The target was a DUF2019 domain-containing protein from Eubacteriales, with this sequence: MEQVQRLIEEFITACMRLQESEEAGDYKTTNLQYDKLKKIRANLRTIGKHAFEEIIPLISNENIYVRYNAAFSIIPIEPEKARNTLNEIANSRGIIAFTSKMTLQEWDNGNLKFD

The starting binder was a nanobody (VHH): QVQLVESGGGLVQAGDSLRLSCAASGRTFSSYVMGWFRQALGKEREFVAVISTSGDDTYYTDSVKGRFTISRDNAKNTVYLQMNSLKPEDTAVYYCARLDLSLPYPLLFDGGYTYWGQGTQVTVSS

Predicted structure:
């Protein structure tokens, strides 16, 4: 329980730092945050399905990068919620809206790969 | 296996135009998002532009918006970068790359691209 809560807090923090670094063009920091998100997802999966499912509520977070990364992560377990969230983000502005639009296109083409 | 080969680089003067080409091998070119990156001497490789599988959607780094245009010809398995109004700060090795669709979807993250060309040098003199 405490380990899962810590991982979810780290997920949120990594997404917020990802937003800051991506908008600033800081590709080194962006790479680091992407790697952290991969590790957090892997750790949650290792704990179990119940731990990974704690990502689901993050699709309603106030931060758009948290919503995007949460929606992407839950595609295999909550595809309808993921698609609705990604569509909402795709209708916004900036690189994250473009990323969400591309994610939806790759999903529809059957090209997404999940770790 | 996928191979990407860039061409069209060279030495030009400020204000000139160049068109880079990236020829891709393989049968599924139209199924992949493609990007252009560049690396100036002593700097990290940076994102320039990205194009959707259909070619209908594009995104550019701020420093090239309005000057560079990414396009693709899926029949020829080729991605292009039309570079207009070139500046000395555009001097770099330019790479095309094919996106690997790992989580999260990392359009500006060079680690998300699996296949890279060897690069083509663009040098813009004042």
């Amino acid at each position: 329980m405490e380990q899962v809560q810590r991982l979810i807090e780290e997920f949120i923090t990594a997404c917020m730092r990802l937003q800051e670094s991506e908008e600033a063009g800081d590709y080194k920091t962006t790479n680091l945050q992407y790697d952290k998100l991969k590790k957090i997802r892997a750790n949650l999966r290792t704990i179990g399905k119940h731990a990974f499912e704690e990502i689901i509520p993050l699709i309603s977070n106030e931060n758009i990068y948290v919503r995007y990364n949460a929606a992407f992560s839950i595609i295999p377990i909550e595809p309808e919620k993921a698609r609705n969230t990604l569509n909402e983000i795709a209708n916004s502005r900036g690189i994250i809206a473009f990323t969400s639009k591309m994610t939806l296109q790759e999903w529809d083409n059957g090209n997404l790969k999940f770790d | 296996q996928v191979q990407l080969v860039e061409s069209g680089g060279g030495l030009v003067q400020a204000g000139d135009s160049l068109r880079l080409s990236c020829a891709a091998s393989g049968r599924t070119f139209s199924s992949y998002v493609m990007g252009w990156f560049r690396q100036a001497l002593g700097k990290e490789r940076e994102f320039v532009a990205v194009i959707s599988t259909s070619g209908d959607d594009t995104y550019y780094t701020d420093s090239v918006k309005g000057r560079f245009t990414i396009s693709r010809d899926n029949a020829k398995n080729t991605v292009y970068l039309q570079m207009n109004s070139l500046k000395p700060e555009d001097t770099a090795v330019y790479y095309c790359a094919r996106l690997d669709l790992s989580l999260p979807y990392p359009l500006l993250f060079d680690g998300g691209y699996t296949y890279w060309g060897q690069g083509t040098q663009v040098t813009v003199s004042s």

The site was mostly helical. In the starting model, the binder's CDR3 lay across target Asn31, Tyr34 and the stretch from Ile95 to Lys113, while CDR2 met target Phe98, Lys101, Met102 and Gln105. All structures and binding outcomes here were computed, not measured. Numbering is sequential along each chain, without an antibody scheme. Each variant was made from, and compared with, the best design so far, called the reference; mutations always refer to the binder.

## Variant 1: positions 101 and 104

With p.Leu101Glu/p.Pro104Ile, predicted affinity was essentially unchanged. Glu101 formed a salt bridge with target Lys113, replacing leucine's packing and backbone hydrogen bond. Ile104 lay against target Thr103, Glu106 and Leu112, whereas proline had met Tyr34. Gains and losses may have cancelled, and neither mutation was kept.

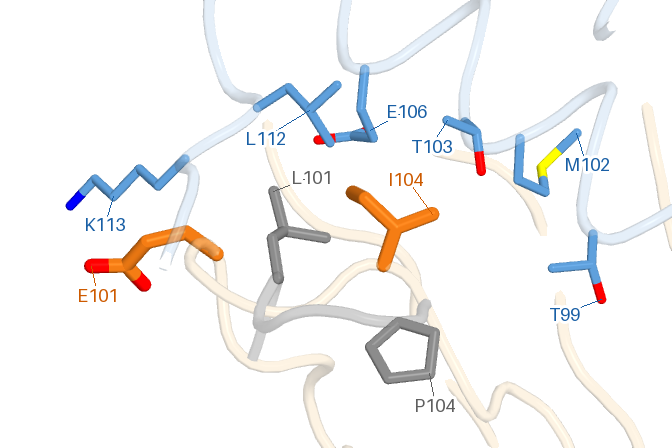
Mutations p.Leu101Glu/p.Pro104Ile near target Thr103, Glu106, Leu112 and Lys113, with old side chains gray, new ones orange and target residues blue. Dashes in these pictures mark polar contacts in a single prediction; the text follows the consensus of the predictions, so the two can differ.

## Variant 2: positions 53 and 107

The pair p.Thr53Ser/p.Leu107Phe gave higher predicted affinity and became the reference. Threonine had only grazed the target, but the smaller Ser53 hydrogen-bonded to target Glu106 and Asn111. Phe107 kept leucine's contacts with target Thr99 and Met102, though not Phe98. Either mutation could have been responsible.

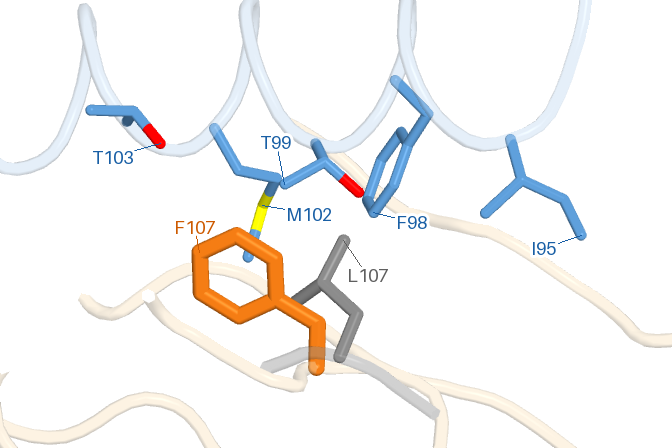
Mutation p.Leu107Phe beside target Phe98, Thr99 and Met102.

## Variant 3: positions 31 and 103

Predicted affinity was lower for p.Ser31Tyr/p.Leu103Lys, which was discarded. Tyr31 gained a backbone hydrogen bond to target Asn111. However, Leu103 had rested on target Phe72, Phe114 and Asp115 and hydrogen-bonded to Arg41 through its backbone, whereas lysine made no lasting contact. A charged side chain probably suited that partly aromatic surface poorly.

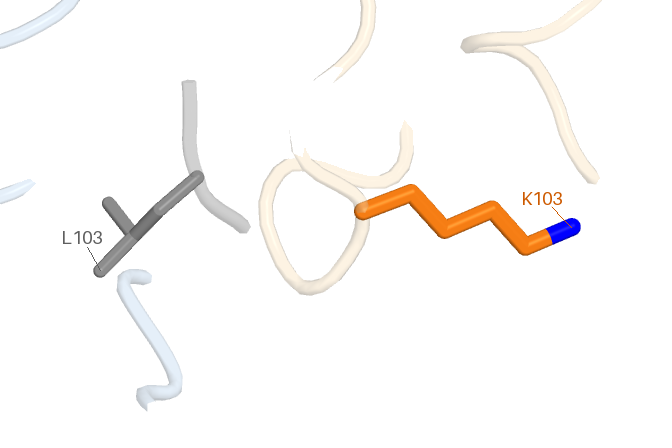
Mutation p.Leu103Lys, with no target residue near enough to draw.

## Variant 4: positions 54 and 56

Introducing p.Ser54Thr/p.Asp56Gly left predicted affinity about level, so the reference stood. Position 54 lost its hydrogen bond to target Gln105, and glycine removed aspartate's marginal contact with the same residue. Neither interaction appeared essential.

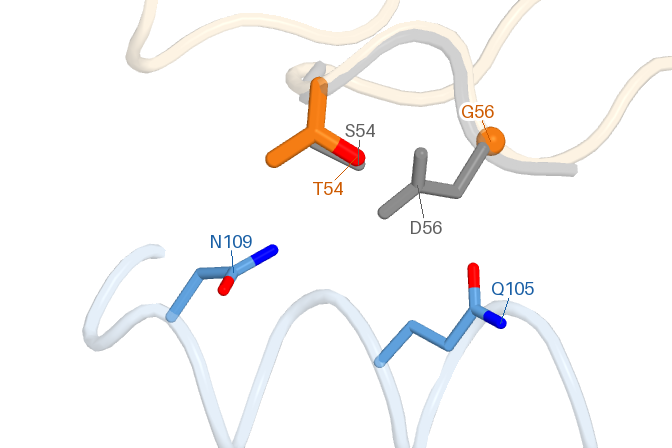
Mutations p.Ser54Thr/p.Asp56Gly near target Gln105 and Asn109.

## Variant 5: position 31

The mutation p.Ser31Asn made little difference to predicted affinity and was dropped. Asn31 hydrogen-bonded to target Asn111, which serine had merely brushed, but did so through the backbone, requiring no particular side chain. Some CDR3 packing was lost elsewhere.

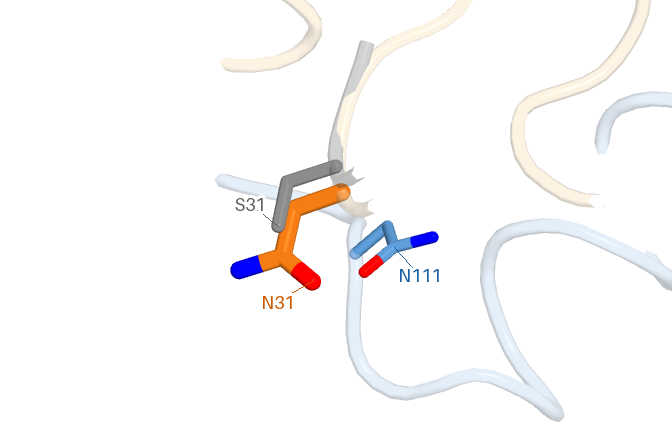
Mutation p.Ser31Asn beside target Asn111.

## Variant 6: positions 53 and 106

For p.Ser53Ile/p.Pro106Gly, predicted affinity was lower, and the reference remained. Isoleucine has no hydroxyl, and Ser53's hydrogen bonds to target Glu106 and Asn111 disappeared. Gly106 kept little of proline's packing against target Tyr34. Both losses could have mattered.

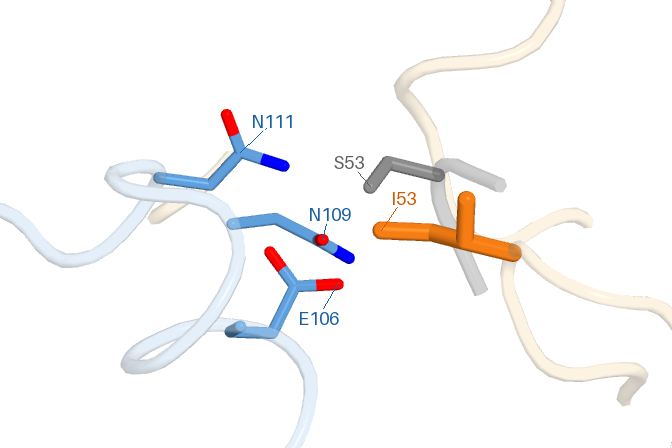
Mutation p.Ser53Ile near target Glu106, Asn109 and Asn111.

## Variant 7: position 112

Predicted affinity was higher with p.Gly112Asn, the next reference. Glycine had made no stable contact, whereas Asn112 hydrogen-bonded to target Asn31, a natural pairing of amides. The binder also shifted, bringing its Leu103 onto target Met102, Thr103 and Glu106, so the benefit may have extended beyond the new bond.

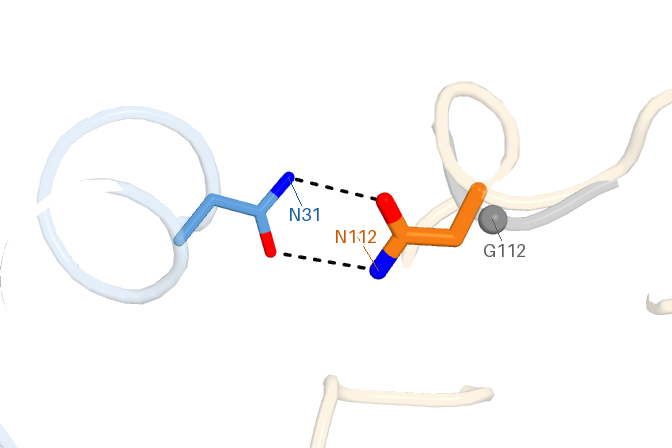
Mutation p.Gly112Asn beside target Asn31.

## Variant 8: positions 56 and 106

Combining p.Asp56Gly/p.Pro106Phe gave much lower predicted affinity, and both were rejected. Proline had sat against target Tyr27, Thr30 and Tyr34. Phe106 reached toward target Leu18, Tyr65 and Tyr68, while the binder moved and lost contacts with target Phe98 and Gln105. Since Gly56, again without contacts, had been tolerated in variant 4, the bulky ring was the likelier cause.

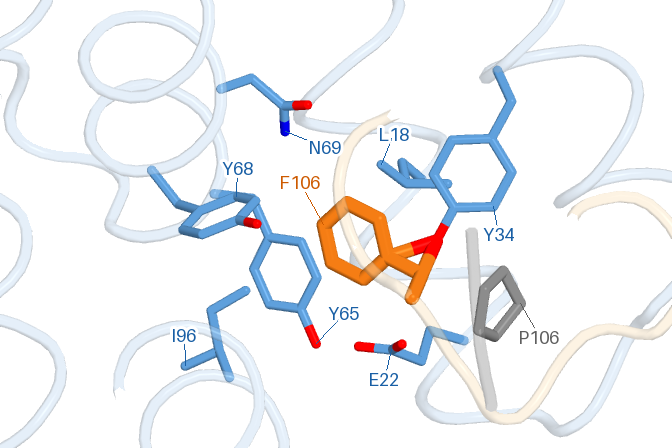
Mutation p.Pro106Phe among target Leu18, Glu22, Tyr34, Tyr65 and Tyr68.

## Variant 9: position 103

On its own, p.Leu103Arg lowered predicted affinity sharply and was not kept. Leucine had covered target Met102, Thr103, Glu106 and Leu112; arginine found no consistent partner. Together with the earlier lysine, this suggested that a long, positively charged side chain could not replace hydrophobic packing here.

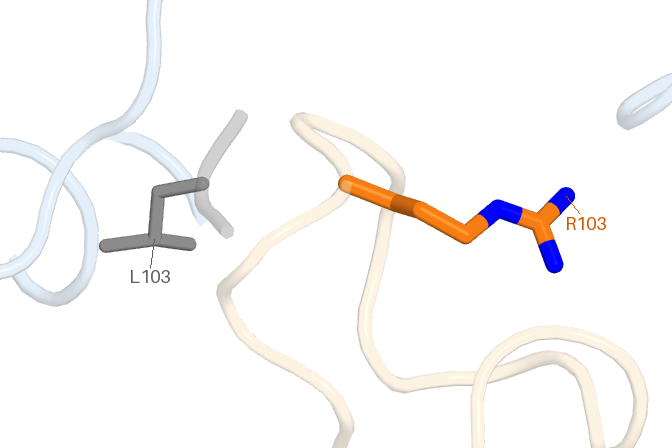
Mutation p.Leu103Arg, with no target residue within drawing range.

## Variant 10: positions 59 and 107

The variant p.Tyr59Leu/p.Phe107Ile had lower predicted affinity and was set aside. Both positions still touched target Phe98, but 107 lost target Met102. Aromatic rings may have covered this hydrophobic patch better, although the two effects were not separated.

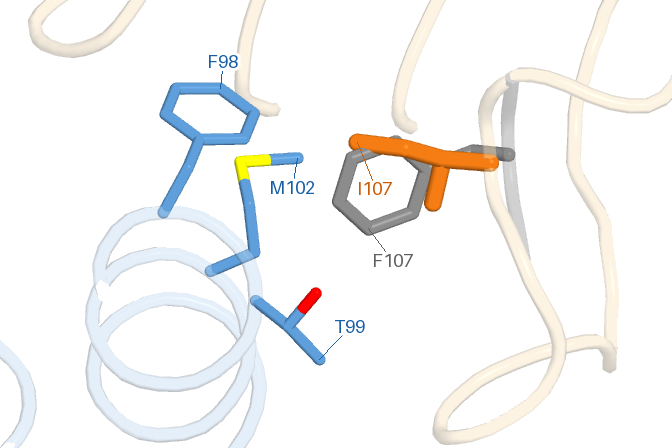
Mutation p.Phe107Ile near target Phe98, Thr99 and Met102.

## Variant 11: positions 106 and 108

With p.Pro106Asn/p.Leu108Arg, predicted affinity was higher, and both were carried forward. Asn106 retained proline's contacts with target Tyr27 and Thr30, left Tyr34, and hydrogen-bonded to Asn31 and the Tyr27 backbone. Arg108 preserved leucine's packing on target Tyr27 and Ile95 while hydrogen-bonding to the Glu22 backbone. The pair plausibly helped by adding polar bonds while retaining most of its packing.

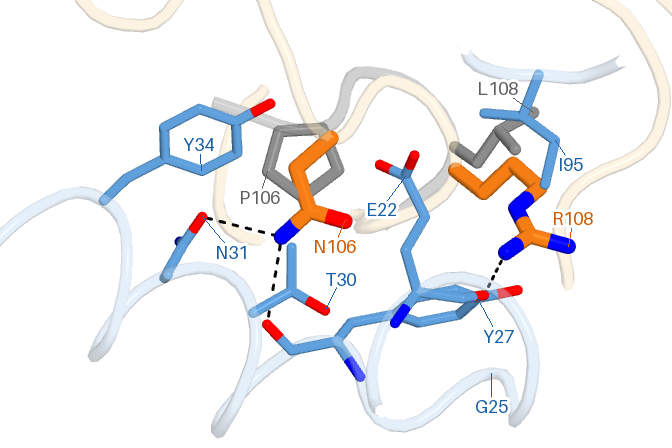
Mutations p.Pro106Asn/p.Leu108Arg among target Glu22, Tyr27, Thr30, Asn31 and Ile95.

## Variant 12: position 104

Higher predicted affinity followed p.Pro104Leu, which became the reference. Proline had touched target Leu112; leucine instead settled on Met102 and Thr103, which the binder's Leu103 had vacated in the previous variant. Covering that surface again probably helped. The binder's Tyr105 also gained a hydrogen bond to target Lys38.

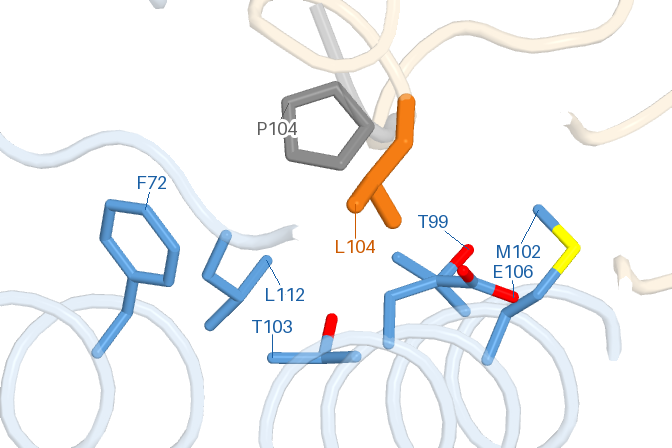
Mutation p.Pro104Leu near target Met102, Thr103 and Leu112.

## Variant 13: positions 101 and 105

Predicted affinity was similar with p.Leu101Glu/p.Tyr105Trp, so neither was adopted. Glu101 exchanged packing on target Asn111 for a salt bridge with Lys113. Trp105 stayed on target Tyr34 and added Phe72, but lost tyrosine's hydrogen bond to Lys38. Again, the salt bridge came without a net gain.

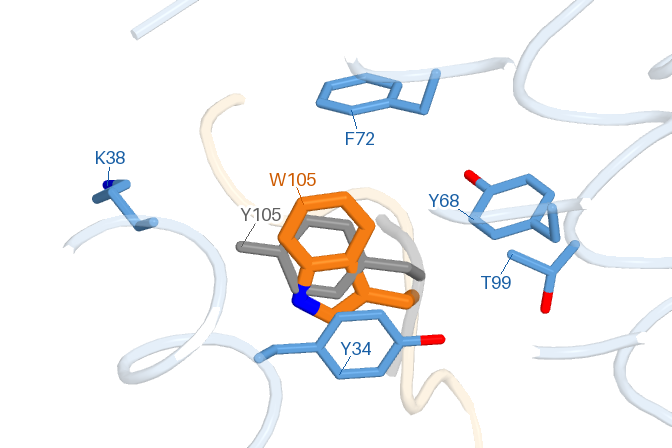
Mutation p.Tyr105Trp near target Tyr34, Lys38 and Phe72.

## Variant 14: positions 107 and 108

For p.Phe107Leu/p.Arg108Lys, predicted affinity was far lower, and the reference was retained. Leu107 touched the same target residues as phenylalanine: Ile95, Phe98 and Met102. Lys108, however, lost arginine's hydrogen bond to the target Glu22 backbone and its packing on Tyr27 and Ile95. Positive charge alone seemed unable to replace the flat guanidinium group, though losing the ring at 107 may also have contributed.

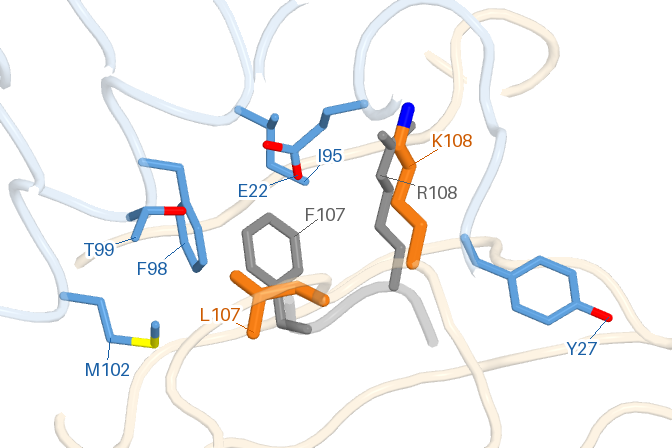
Mutations p.Phe107Leu/p.Arg108Lys near target Glu22, Tyr27, Ile95, Phe98 and Met102.

## Variant 15: position 104

The mutation p.Leu104Tyr gave lower predicted affinity and was discarded. Tyrosine kept leucine's packing, reached target Leu112, and hydrogen-bonded to Tyr68 and Thr103. These local gains did not explain the result, although binder Ser31, Val33 and Ser53 lost contacts elsewhere.

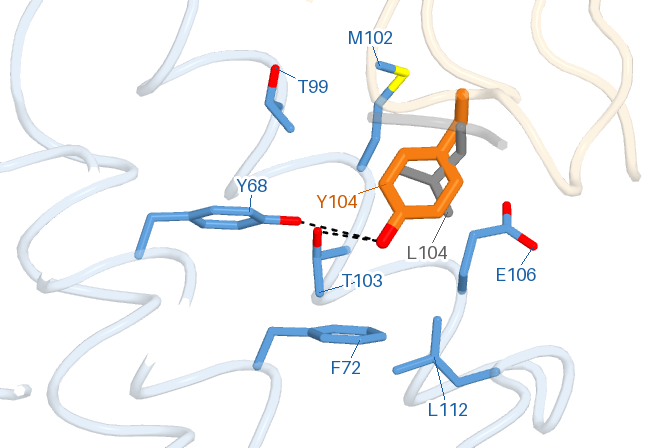
Mutation p.Leu104Tyr among target Tyr68, Met102, Thr103 and Leu112.

## Variant 16: positions 106 and 108

Predicted affinity was markedly lower for p.Asn106Lys/p.Arg108Tyr, and neither was kept. Lys106 still bonded to target Asn31 and gained a salt bridge with Asp35, while Tyr108 hydrogen-bonded to target Glu22. Yet both left target Tyr27, and the previous bonds to the target backbone vanished. The new interactions apparently could not compensate.

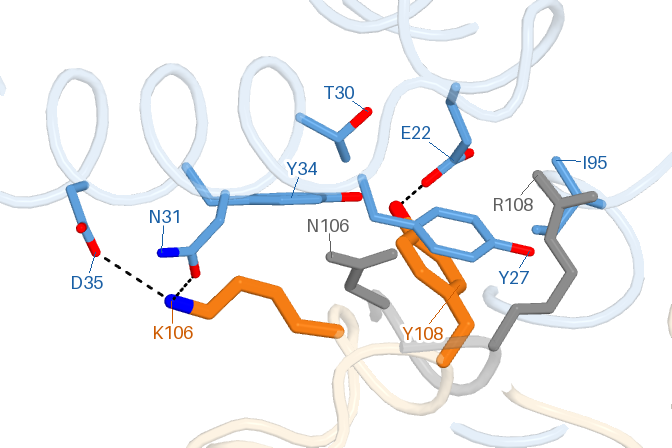
Mutations p.Asn106Lys/p.Arg108Tyr near target Glu22, Tyr27, Asn31 and Asp35.

## Variant 17: position 106

With p.Asn106Ala, predicted affinity was much lower, leaving the reference unchanged. Alanine touched only target Tyr34, losing the packing on Thr30 and the hydrogen bonds to Asn31 and the Tyr27 backbone. This single mutation showed that Asn106 mattered in the model, probably through its compact amide.

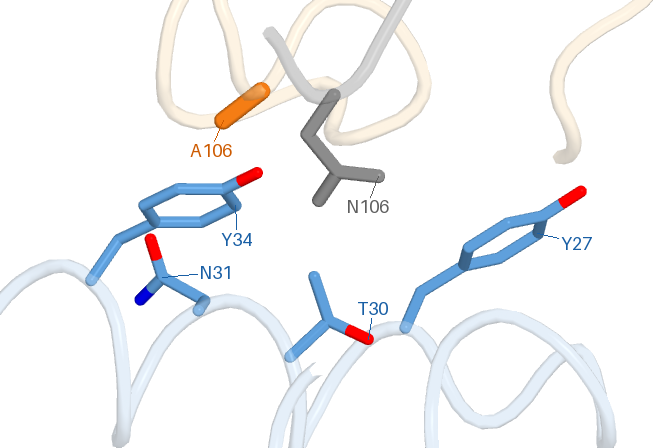
Mutation p.Asn106Ala near target Tyr27, Thr30, Asn31 and Tyr34.

## What the predictions favored

The best design was variant 12, carrying p.Thr53Ser/p.Pro104Leu/p.Pro106Asn/p.Leu107Phe/p.Leu108Arg/p.Gly112Asn. Its interface was modelled with confidence, and its predicted affinity was far higher than that of the start.

Its sequence was: QVQLVESGGGLVQAGDSLRLSCAASGRTFSSYVMGWFRQALGKEREFVAVISSSGDDTYYTDSVKGRFTISRDNAKNTVYLQMNSLKPEDTAVYYCARLDLSLLYNFRFDGNYTYWGQGTQVTVSS

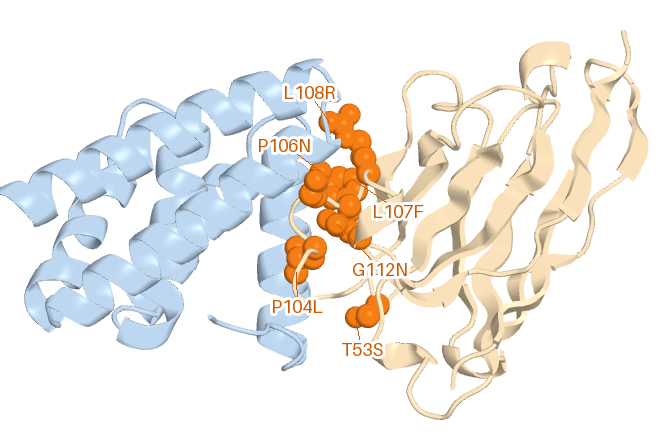
The whole final complex, with the target pale blue, the binder pale orange and side chains differing from the start as orange spheres.

The predictions favored a CDR3 that matched neighboring polar and hydrophobic surfaces. Around target Glu22, Tyr27 and Asn31, they preferred asparagine at binder positions 106 and 112 and arginine at 108. Over target Ile95, Phe98, Met102 and Thr103, they preferred leucine at 104 and phenylalanine at 107, supported by Tyr59 in CDR2. A small hydroxyl side chain at 53 suited target Glu106 and Asn109. The preferences at 53, 59, 107 and 108 rested only on paired mutations.

The predictions argued against positive charge at binder position 103, tyrosine at 104, and either a bulky or a minimal side chain at 106. Positions 31, 54, 56, 101 and 105 appeared more tolerant. Additional hydrogen bonds or salt bridges did not reliably raise predicted affinity, particularly when existing contacts were lost in exchange.